# Fitting a nanobody to a Gemmata NERD domain protein

How does a binder cover an oily surface without leaving nearby polar groups short of partners? That is the problem at this site on a NERD domain-containing protein from Gemmata, where hydrophobic side chains lie among charged residues and exposed backbone.

Target sequence: MKADNHYEVAFDAFLRARGCAVVPVVESRRSYLDTSEVKSPDFLTLAPAGAKLVIDVKGRKFPGAGKGGTPRRSWQNWCELEDVESLARWSDRLGDGFQGVLAFVYDVALQFELPPCTPDVFAFRGHVFLFRGVPVGEYRRHMRTRSPRWRTVHLPSADFRRLVKPITHFLAPAGAKAEELLTGSTG

Starting nanobody: QVQLVETGGGLVQPGGSLKLSCAASGSTSNILEYGWYRQAPGKQRELVATMRSDGTTKSEDSVKGRFTISRDNAKNTVYLQMNSLKPEDTAVYYCNALLEASPSGYYWGQGTQVTVSS

Modelled complex:
Amino acid sequence: MKADNHYEVAFDAFLRARGCAVVPVVESRRSYLDTSEVKSPDFLTLAPAGAKLVIDVKGRKFPGAGKGGTPRRSWQNWCELEDVESLARWSDRLGDGFQGVLAFVYDVALQFELPPCTPDVFAFRGHVFLFRGVPVGEYRRHMRTRSPRWRTVHLPSADFRRLVKPITHFLAPAGAKAEELLTGSTG
Amino acid sequence: QVQLVETGGGLVQPGGSLKLSCAASGSTSNILEYGWYRQAPGKQRELVATMRSDGTTKSEDSVKGRFTISRDNAKNTVYLQMNSLKPEDTAVYYCNALLEASPSGYYWGQGTQVTVSS
Repeated sequence: MKADNHYEVAFDAFLRARGCAVVPVVESRRSYLDTSEVKSPDFLTLAPAGAKLVIDVKGRKFPGAGKGGTPRRSWQNWCELEDVESLARWSDRLGDGFQGVLAFVYDVALQFELPPCTPDVFAFRGHVFLFRGVPVGEYRRHMRTRSPRWRTVHLPSADFRRLVKPITHFLAPAGAKAEELLTGSTG
Repeated sequence: QVQLVETGGGLVQPGGSLKLSCAASGSTSNILEYGWYRQAPGKQRELVATMRSDGTTKSEDSVKGRFTISRDNAKNTVYLQMNSLKPEDTAVYYCNALLEASPSGYYWGQGTQVTVSS
């Protein structure tokens, strides 16, 4: 993971502003699991309420580039397959209480108006970010091949809408997670 | 950490005018955008107008030409001038502000009631 990625810098700042302990994983200190080199996640974090997360950040512009120059108004959720598999392995091997989360960090075009009360909006260094997450296990269970050549995967839109949560959902105590689901908020 | 207080709501006849004020206090130098929103009974809160720190404004189509957003930087106050009011404009009007590097993102006022009725 490189610290100069503006998506990762903003996400780090957001977590720290929420009082999280954040440990960026340095690429030069690669970890070995079961004697195999495994691609490192971007962050390990501990929320004030005790939630423990291992996080890989997926930075996306919104709207994205569309076919024929038309902006794509969908919330892109694709990942490299290796990233998904490695995060799942890290989550399994870290053990007790660590949850693997794919964090989708959207750099939202300044002219785009987000709905009122959209959770986890973060203005930072001239950008407006929107943070969303999917548990890596759920992502793996429902993912489909996007490009065999580039070895990418994605979630179909219906699955993404059902599974995606604001990042703060994963930082909260279990009771708060249930309350958030009852309010019906969506990203 | 900002507090927003809306004033200027009230009862007005169709065709009338009101000017809403939103006074900001606290860490106001970090405000990047002000917005006015409204919520009619039984409906979702909807955008009315926004103003960014660079002066750029945007208004919803249903209020263009009738409502104007403006600001007084010395008073940390944003205004919504509402002209040619219609019964459909009846709602609680909310001010919000988007703050740089705030984990809460948006801060909201408590709202002010606007009622357009004969």

Numbering is sequential along each chain, not by an antibody scheme. All structures and binding effects here are computed rather than measured, and may be mistaken. Each round mutates the incumbent, the best design so far.

## Round 1: Glu33Asn and Ser102Asp

What happens when CDR1 loses an acid and CDR3 gains one?

Prediction: Computed binding goes up, and both mutations are kept. Position 33 has no steady target contact either way, and position 102 still only grazes the target's Val121 and Phe122. The binder's Arg52 even loses its hydrogen bond to the target's Leu110 backbone, so the contacts don't explain the gain.

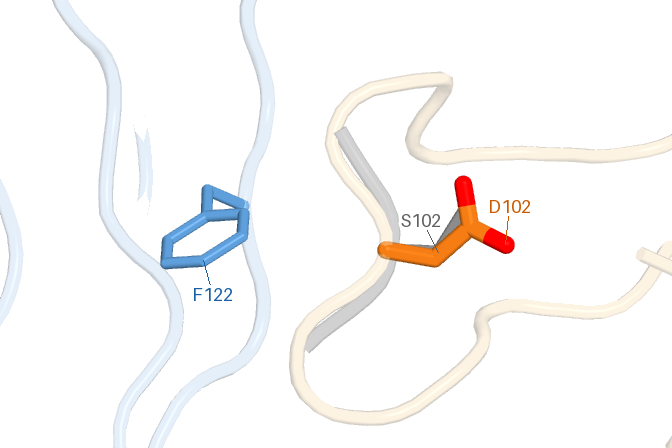
Ser102Asp beside Phe122, with the old side chain gray, the new one orange and target residues blue. Throughout, dashed lines are the polar contacts of just the one model drawn; a bond that most other predictions lack is treated as absent in the text.

## Round 2: Glu100Gln

Does this CDR3 position need its charge?

Prediction: Computed binding goes down. Glu100 rests against the target's Phe124 and hydrogen-bonds to the Arg125 backbone, whereas glutamine only skims that stretch. The two are similar in size, which suggests that the carboxylate, a stronger hydrogen-bond acceptor, is what matters.

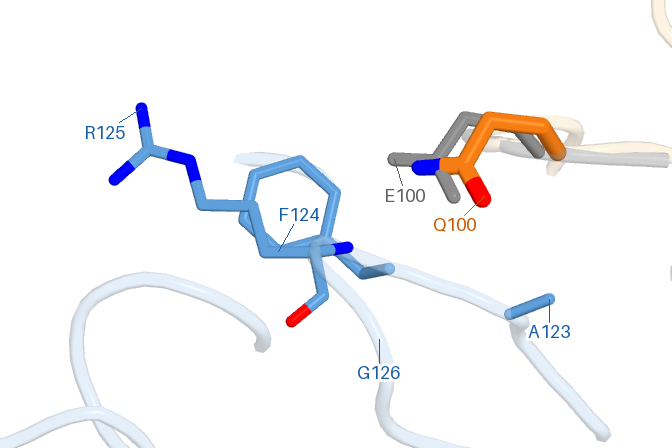
Glu100Gln with target residues Ala123 to Gly126.

## Round 3: Lys58Arg

Is one positive side chain as good as another in CDR2?

Prediction: Computed binding holds about level, so lysine stays. In this incumbent Lys58 hardly reaches the target's Gln111. Arginine lies against it and hydrogen-bonds to its backbone, to no clear benefit.

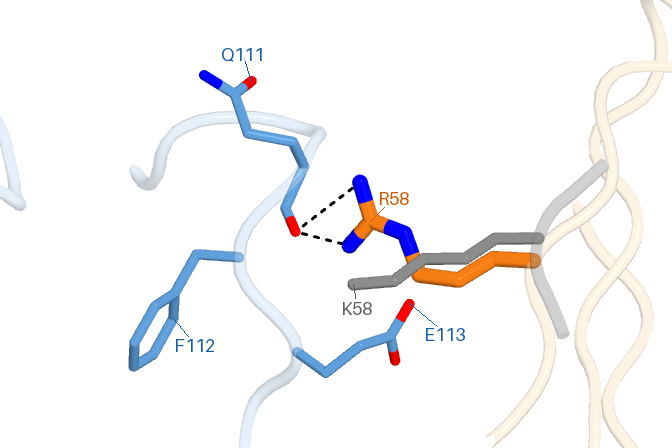
Lys58Arg with the target's Gln111, Phe112 and Glu113.

## Round 4: Lys58Asn and Pro103Asp

How do short polar residues fare in CDR2 and CDR3?

Prediction: Computed binding drops steeply, and the nanobody has no reliable placement. Lys58 makes little contact, but Pro103 sits against the target's helix at Phe14, Ala17 and Arg18, with its backbone hydrogen-bonded to Arg18. Losing that rigid, nonpolar ring is the likelier cause, though neither mutation is isolated.

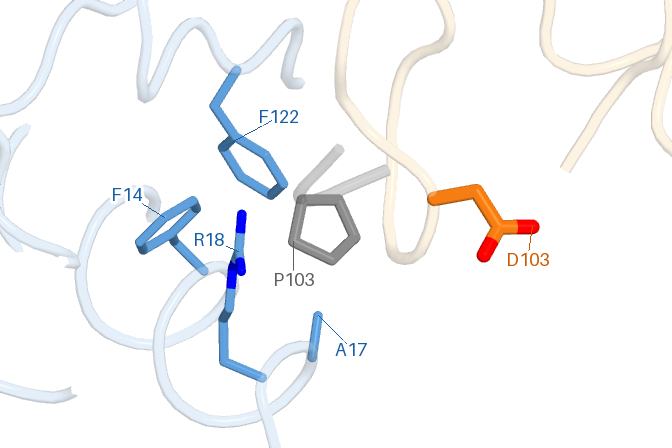
Pro103Asp laid onto the earlier design's pose, near the target's Phe14, Ala17, Arg18 and Phe122.

## Round 5: Pro103Phe and Ser104Asp

Can CDR3 take an aromatic ring with an acid beside it?

Prediction: Down goes computed binding, by a wide margin, and the pose is again uncertain. Phenylalanine is nonpolar but may be too bulky for proline's place on the helix, and it cannot constrain the loop as proline does. Asp104, replacing a serine that brushes the target's Arg18, could also be responsible.

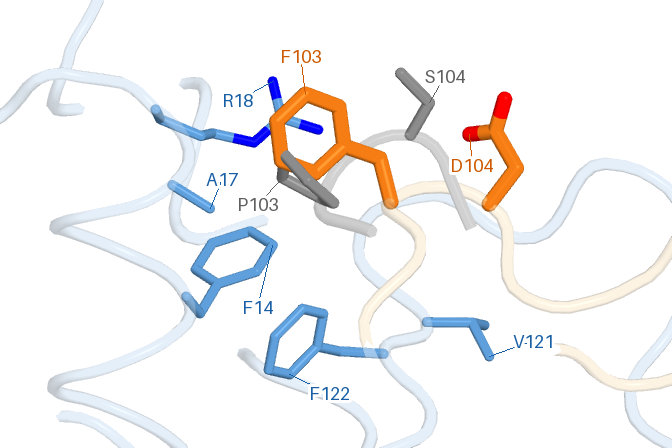
Pro103Phe and Ser104Asp with the target's Phe14, Ala17, Arg18, Val121 and Phe122.

## Round 6: Ser104Ala

Does this serine's hydroxyl matter?

Prediction: Computed binding barely moves, and the incumbent stands. Alanine grazes the target's Arg18, as serine does, and also Val121. The hydroxyl appears to contribute little.

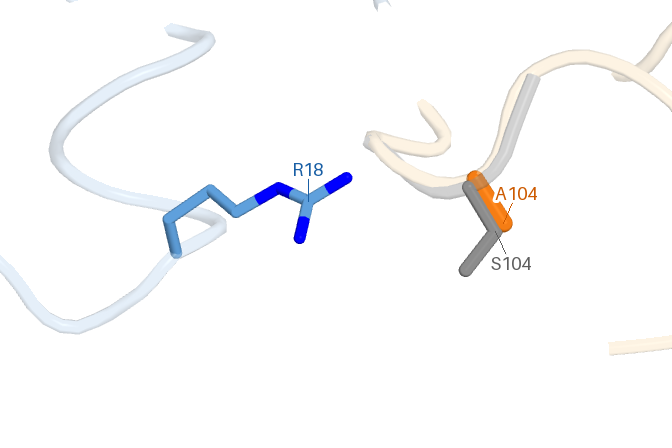
Ser104Ala beside the target's Arg18.

## Round 7: Leu32Phe

What does a larger hydrophobic residue do in CDR1?

Prediction: Computed binding rises, and Phe32 joins the incumbent. Leucine scarcely reaches the target's Ala123, while the ring spreads across Leu110, Ala123, Gly126 and Val128. The binder's Leu98 also gains contact with the target's Val121 and Val128. Phenylalanine seems to complete a hydrophobic cluster, burying surface that leucine leaves open.

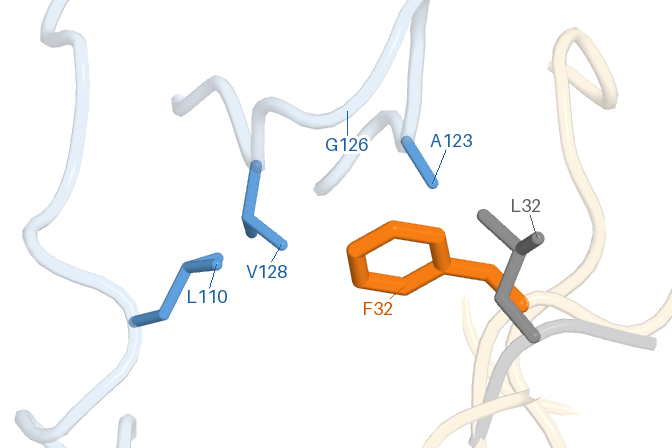
Leu32Phe among the target's Leu110, Ala123, Gly126 and Val128.

## Round 8: Asp102His and Pro103Glu

What if CDR3's acid shifts along by one position?

Prediction: The pair sends computed binding sharply down. His102 remains peripheral, like the aspartate. Glu103 keeps contact with the target's Ala17 and Arg18 but loses proline's packing against Phe14 and Phe122 and its backbone hydrogen bond. The binder's Leu98 also slips off the target's Val121. A flexible, charged residue probably suits this aromatic patch poorly, although His102 may contribute.

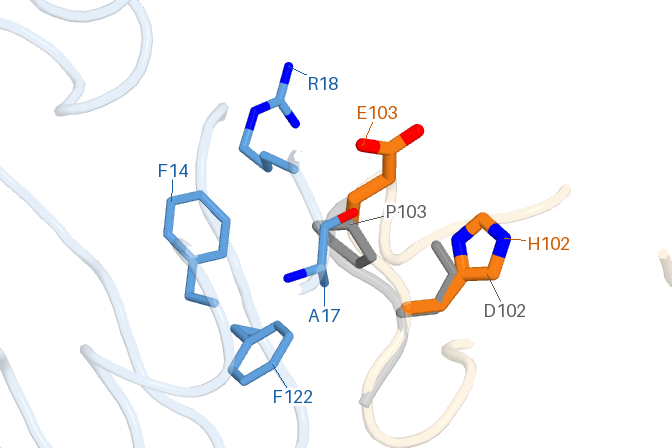
Pro103Glu and Asp102His with the target's Phe14, Ala17, Arg18 and Phe122.

## Round 9: Phe32Asn and Lys58Asn

How does asparagine do in both CDR1 and CDR2?

Prediction: Computed binding falls a long way. Of the ring's target partners, Asn32 retains only Ala123. Asn58 touches Gln111 but lacks the hydrogen bond that Lys58 makes to its backbone in this incumbent, and the binder's Tyr37 leaves the target's Pro116. Uncovering the hydrophobic patch plausibly accounts for much of the loss.

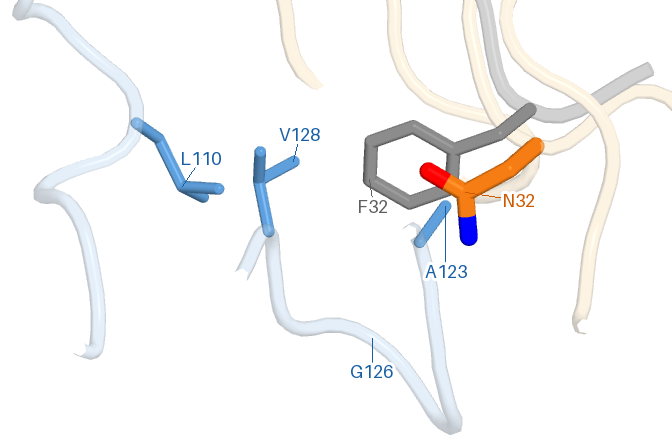
Phe32Asn with the target's Leu110, Ala123, Gly126 and Val128.

## Round 10: Glu100Ile and Tyr106Ile

Does CDR3 suit a pair of isoleucines?

Prediction: There is a large drop in computed binding, and no dependable pose. Isoleucine's side chain cannot reproduce Glu100's hydrogen bond to the target's Arg125 backbone, and it lacks the flat ring Tyr106 lays against Val121. Either loss could matter.

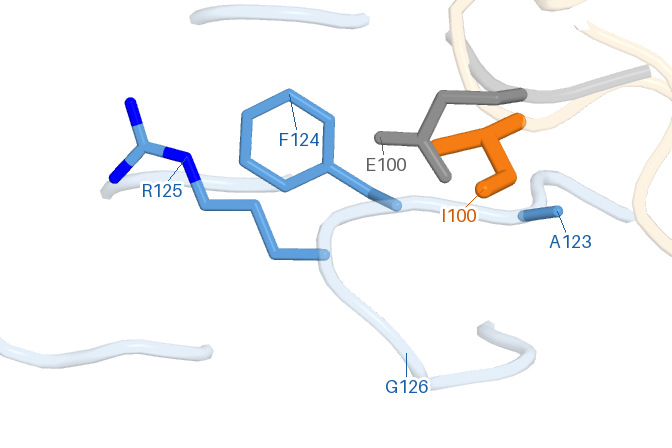
Glu100Ile laid onto the earlier design's pose, beside target residues Ala123 to Gly126.

## Round 11: Lys58Arg

Does arginine behave differently with Phe32 present?

Prediction: Computed binding is essentially unchanged, so lysine remains. Both residues hydrogen-bond to the target's Gln111 backbone, and arginine's added contact with Glu113 makes no evident difference.

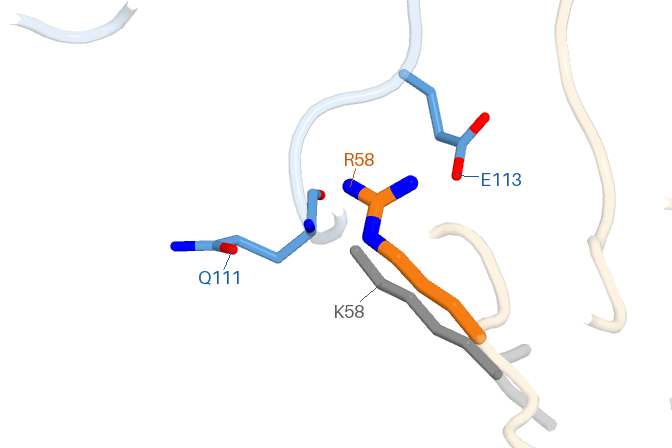
Lys58Arg with the target's Gln111 and Glu113.

## Round 12: Asp102Val and Tyr106Trp

What comes of making CDR3 more hydrophobic?

Prediction: Computed binding goes far down. Val102 stays marginal, and Trp106 meets the target's Val121 as tyrosine does. The binder's Leu98 loses the target's Val128, while its Arg52 gains a hydrogen bond to the Leu110 backbone and a salt bridge with Glu113. These mixed changes don't readily explain so large a fall.

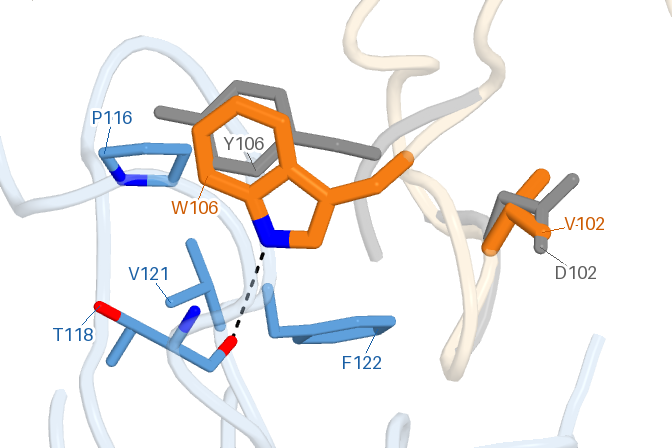
Tyr106Trp and Asp102Val with the target's Pro116, Thr118, Val121 and Phe122.

## Round 13: Lys58Arg and Leu98Tyr

What happens when arginine is paired with a new CDR3 aromatic?

Prediction: A steep decline in computed binding follows. Arg58 hydrogen-bonds to the target's Leu110 and Gln111 backbones and forms a salt bridge with Glu113, but Tyr98 keeps only Val121, giving up leucine's contacts with Ala123 and Val128. Since Lys58Arg alone is neutral, tyrosine is the likely cause, perhaps too large for the hydrophobic cluster.

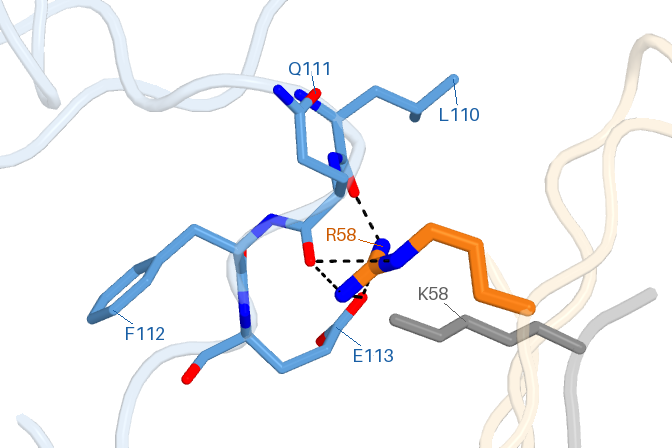
Lys58Arg with target residues Leu110 to Glu113.

## Round 14: Glu100Tyr and Gly105Tyr

Is there room for two more tyrosines in CDR3?

Prediction: Computed binding sinks heavily, leaving no trustworthy pose. Tyr100 removes the carboxylate that bonds to the target's Arg125 backbone. Tyr105 adds bulk where glycine just brushes Val121, and may strain the loop. Their effects cannot be separated.

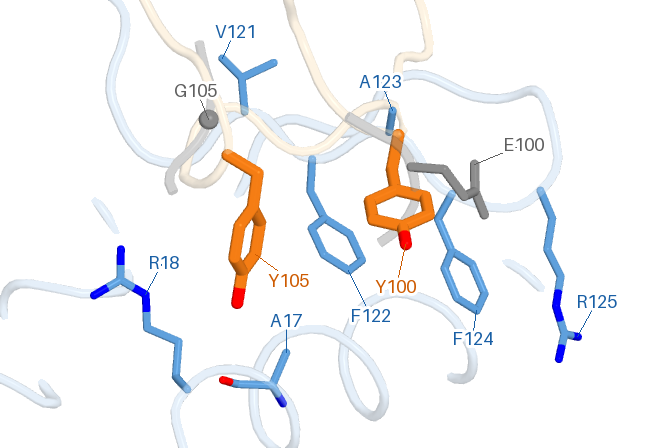
Glu100Tyr and Gly105Tyr laid onto the earlier design's pose, near the target's Ala17, Arg18 and Val121 to Arg125.

## Round 15: Thr50Arg and Lys58Thr

What if a CDR2 positive charge moves from position 58 to 50?

Prediction: Computed binding climbs, and both mutations carry forward. Thr50 barely reaches the target's Glu113, but Arg50 forms a salt bridge with it. Thr58 gives up the hydrogen bond to the target's Gln111, while the binder's Arg52 regains its bond to the Leu110 backbone. The charge seems better placed, though neither mutation is tested alone.

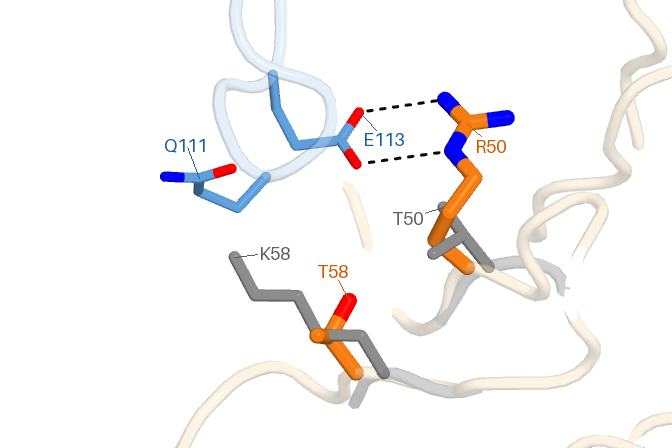
Thr50Arg and Lys58Thr with the target's Gln111 and Glu113.

## Round 16: Arg52Tyr

Can tyrosine stand in for this CDR2 arginine?

Prediction: Computed binding stays about where it is, and Arg52 is retained. Tyrosine loses contact with the target's Gln111 but still lies against Leu110 and hydrogen-bonds to its backbone, suggesting that the charge is dispensable.

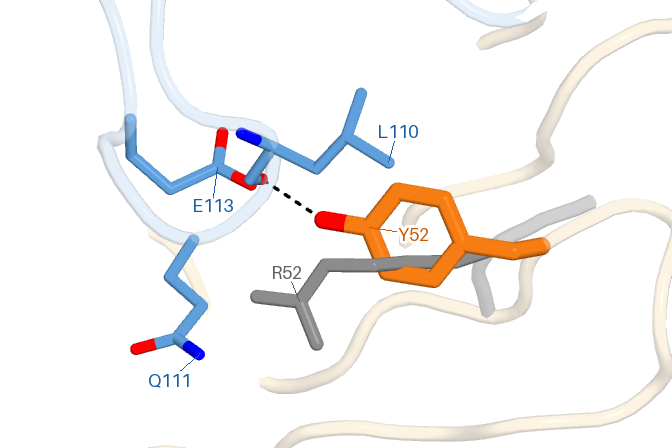
Arg52Tyr with the target's Leu110, Gln111 and Glu113.

## What this target wants

The best design comes from round 15 and carries Leu32Phe, Glu33Asn, Thr50Arg, Lys58Thr and Ser102Asp. Its computed binding is far above the starting design's, with a confidently modelled interface.

Final nanobody: QVQLVETGGGLVQPGGSLKLSCAASGSTSNIFNYGWYRQAPGKQRELVARMRSDGTTTSEDSVKGRFTISRDNAKNTVYLQMNSLKPEDTAVYYCNALLEADPSGYYWGQGTQVTVSS

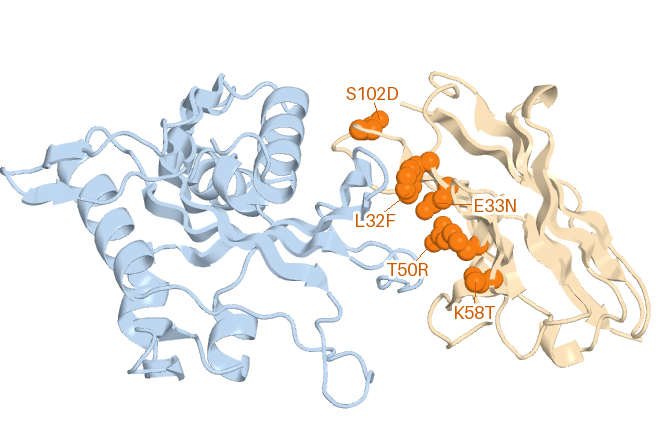
The final complex, with the target pale blue, the binder pale orange and the changed side chains as orange spheres.

The predictions favor well-fitted hydrophobic cover: the binder's Phe32 and Leu98 over the target's Ala123 and Val128, Tyr106 on Val121, and compact Pro103 against Phe14, Ala17, Arg18 and Phe122. Framework residues Tyr37, Arg45 and Trp108, never varied, surround the target's Pro116.

They also favor well-placed polar partners: the binder's Glu100 for the target's Arg125 backbone, Arg50 for Glu113, and arginine or tyrosine at 52 for the Leu110 backbone. The binder's Ala101 pairs backbone to backbone with the target's Ala123. Positions 58 and 104 tolerate some substitutions.

The predictions argue against replacing Glu100 or Pro103, putting a small polar residue at 32, or adding bulk at 98, 105 or 106, though most of that evidence comes from paired mutations. Extra hydrogen bonds along the edge do not appear to make up for a disturbed hydrophobic center.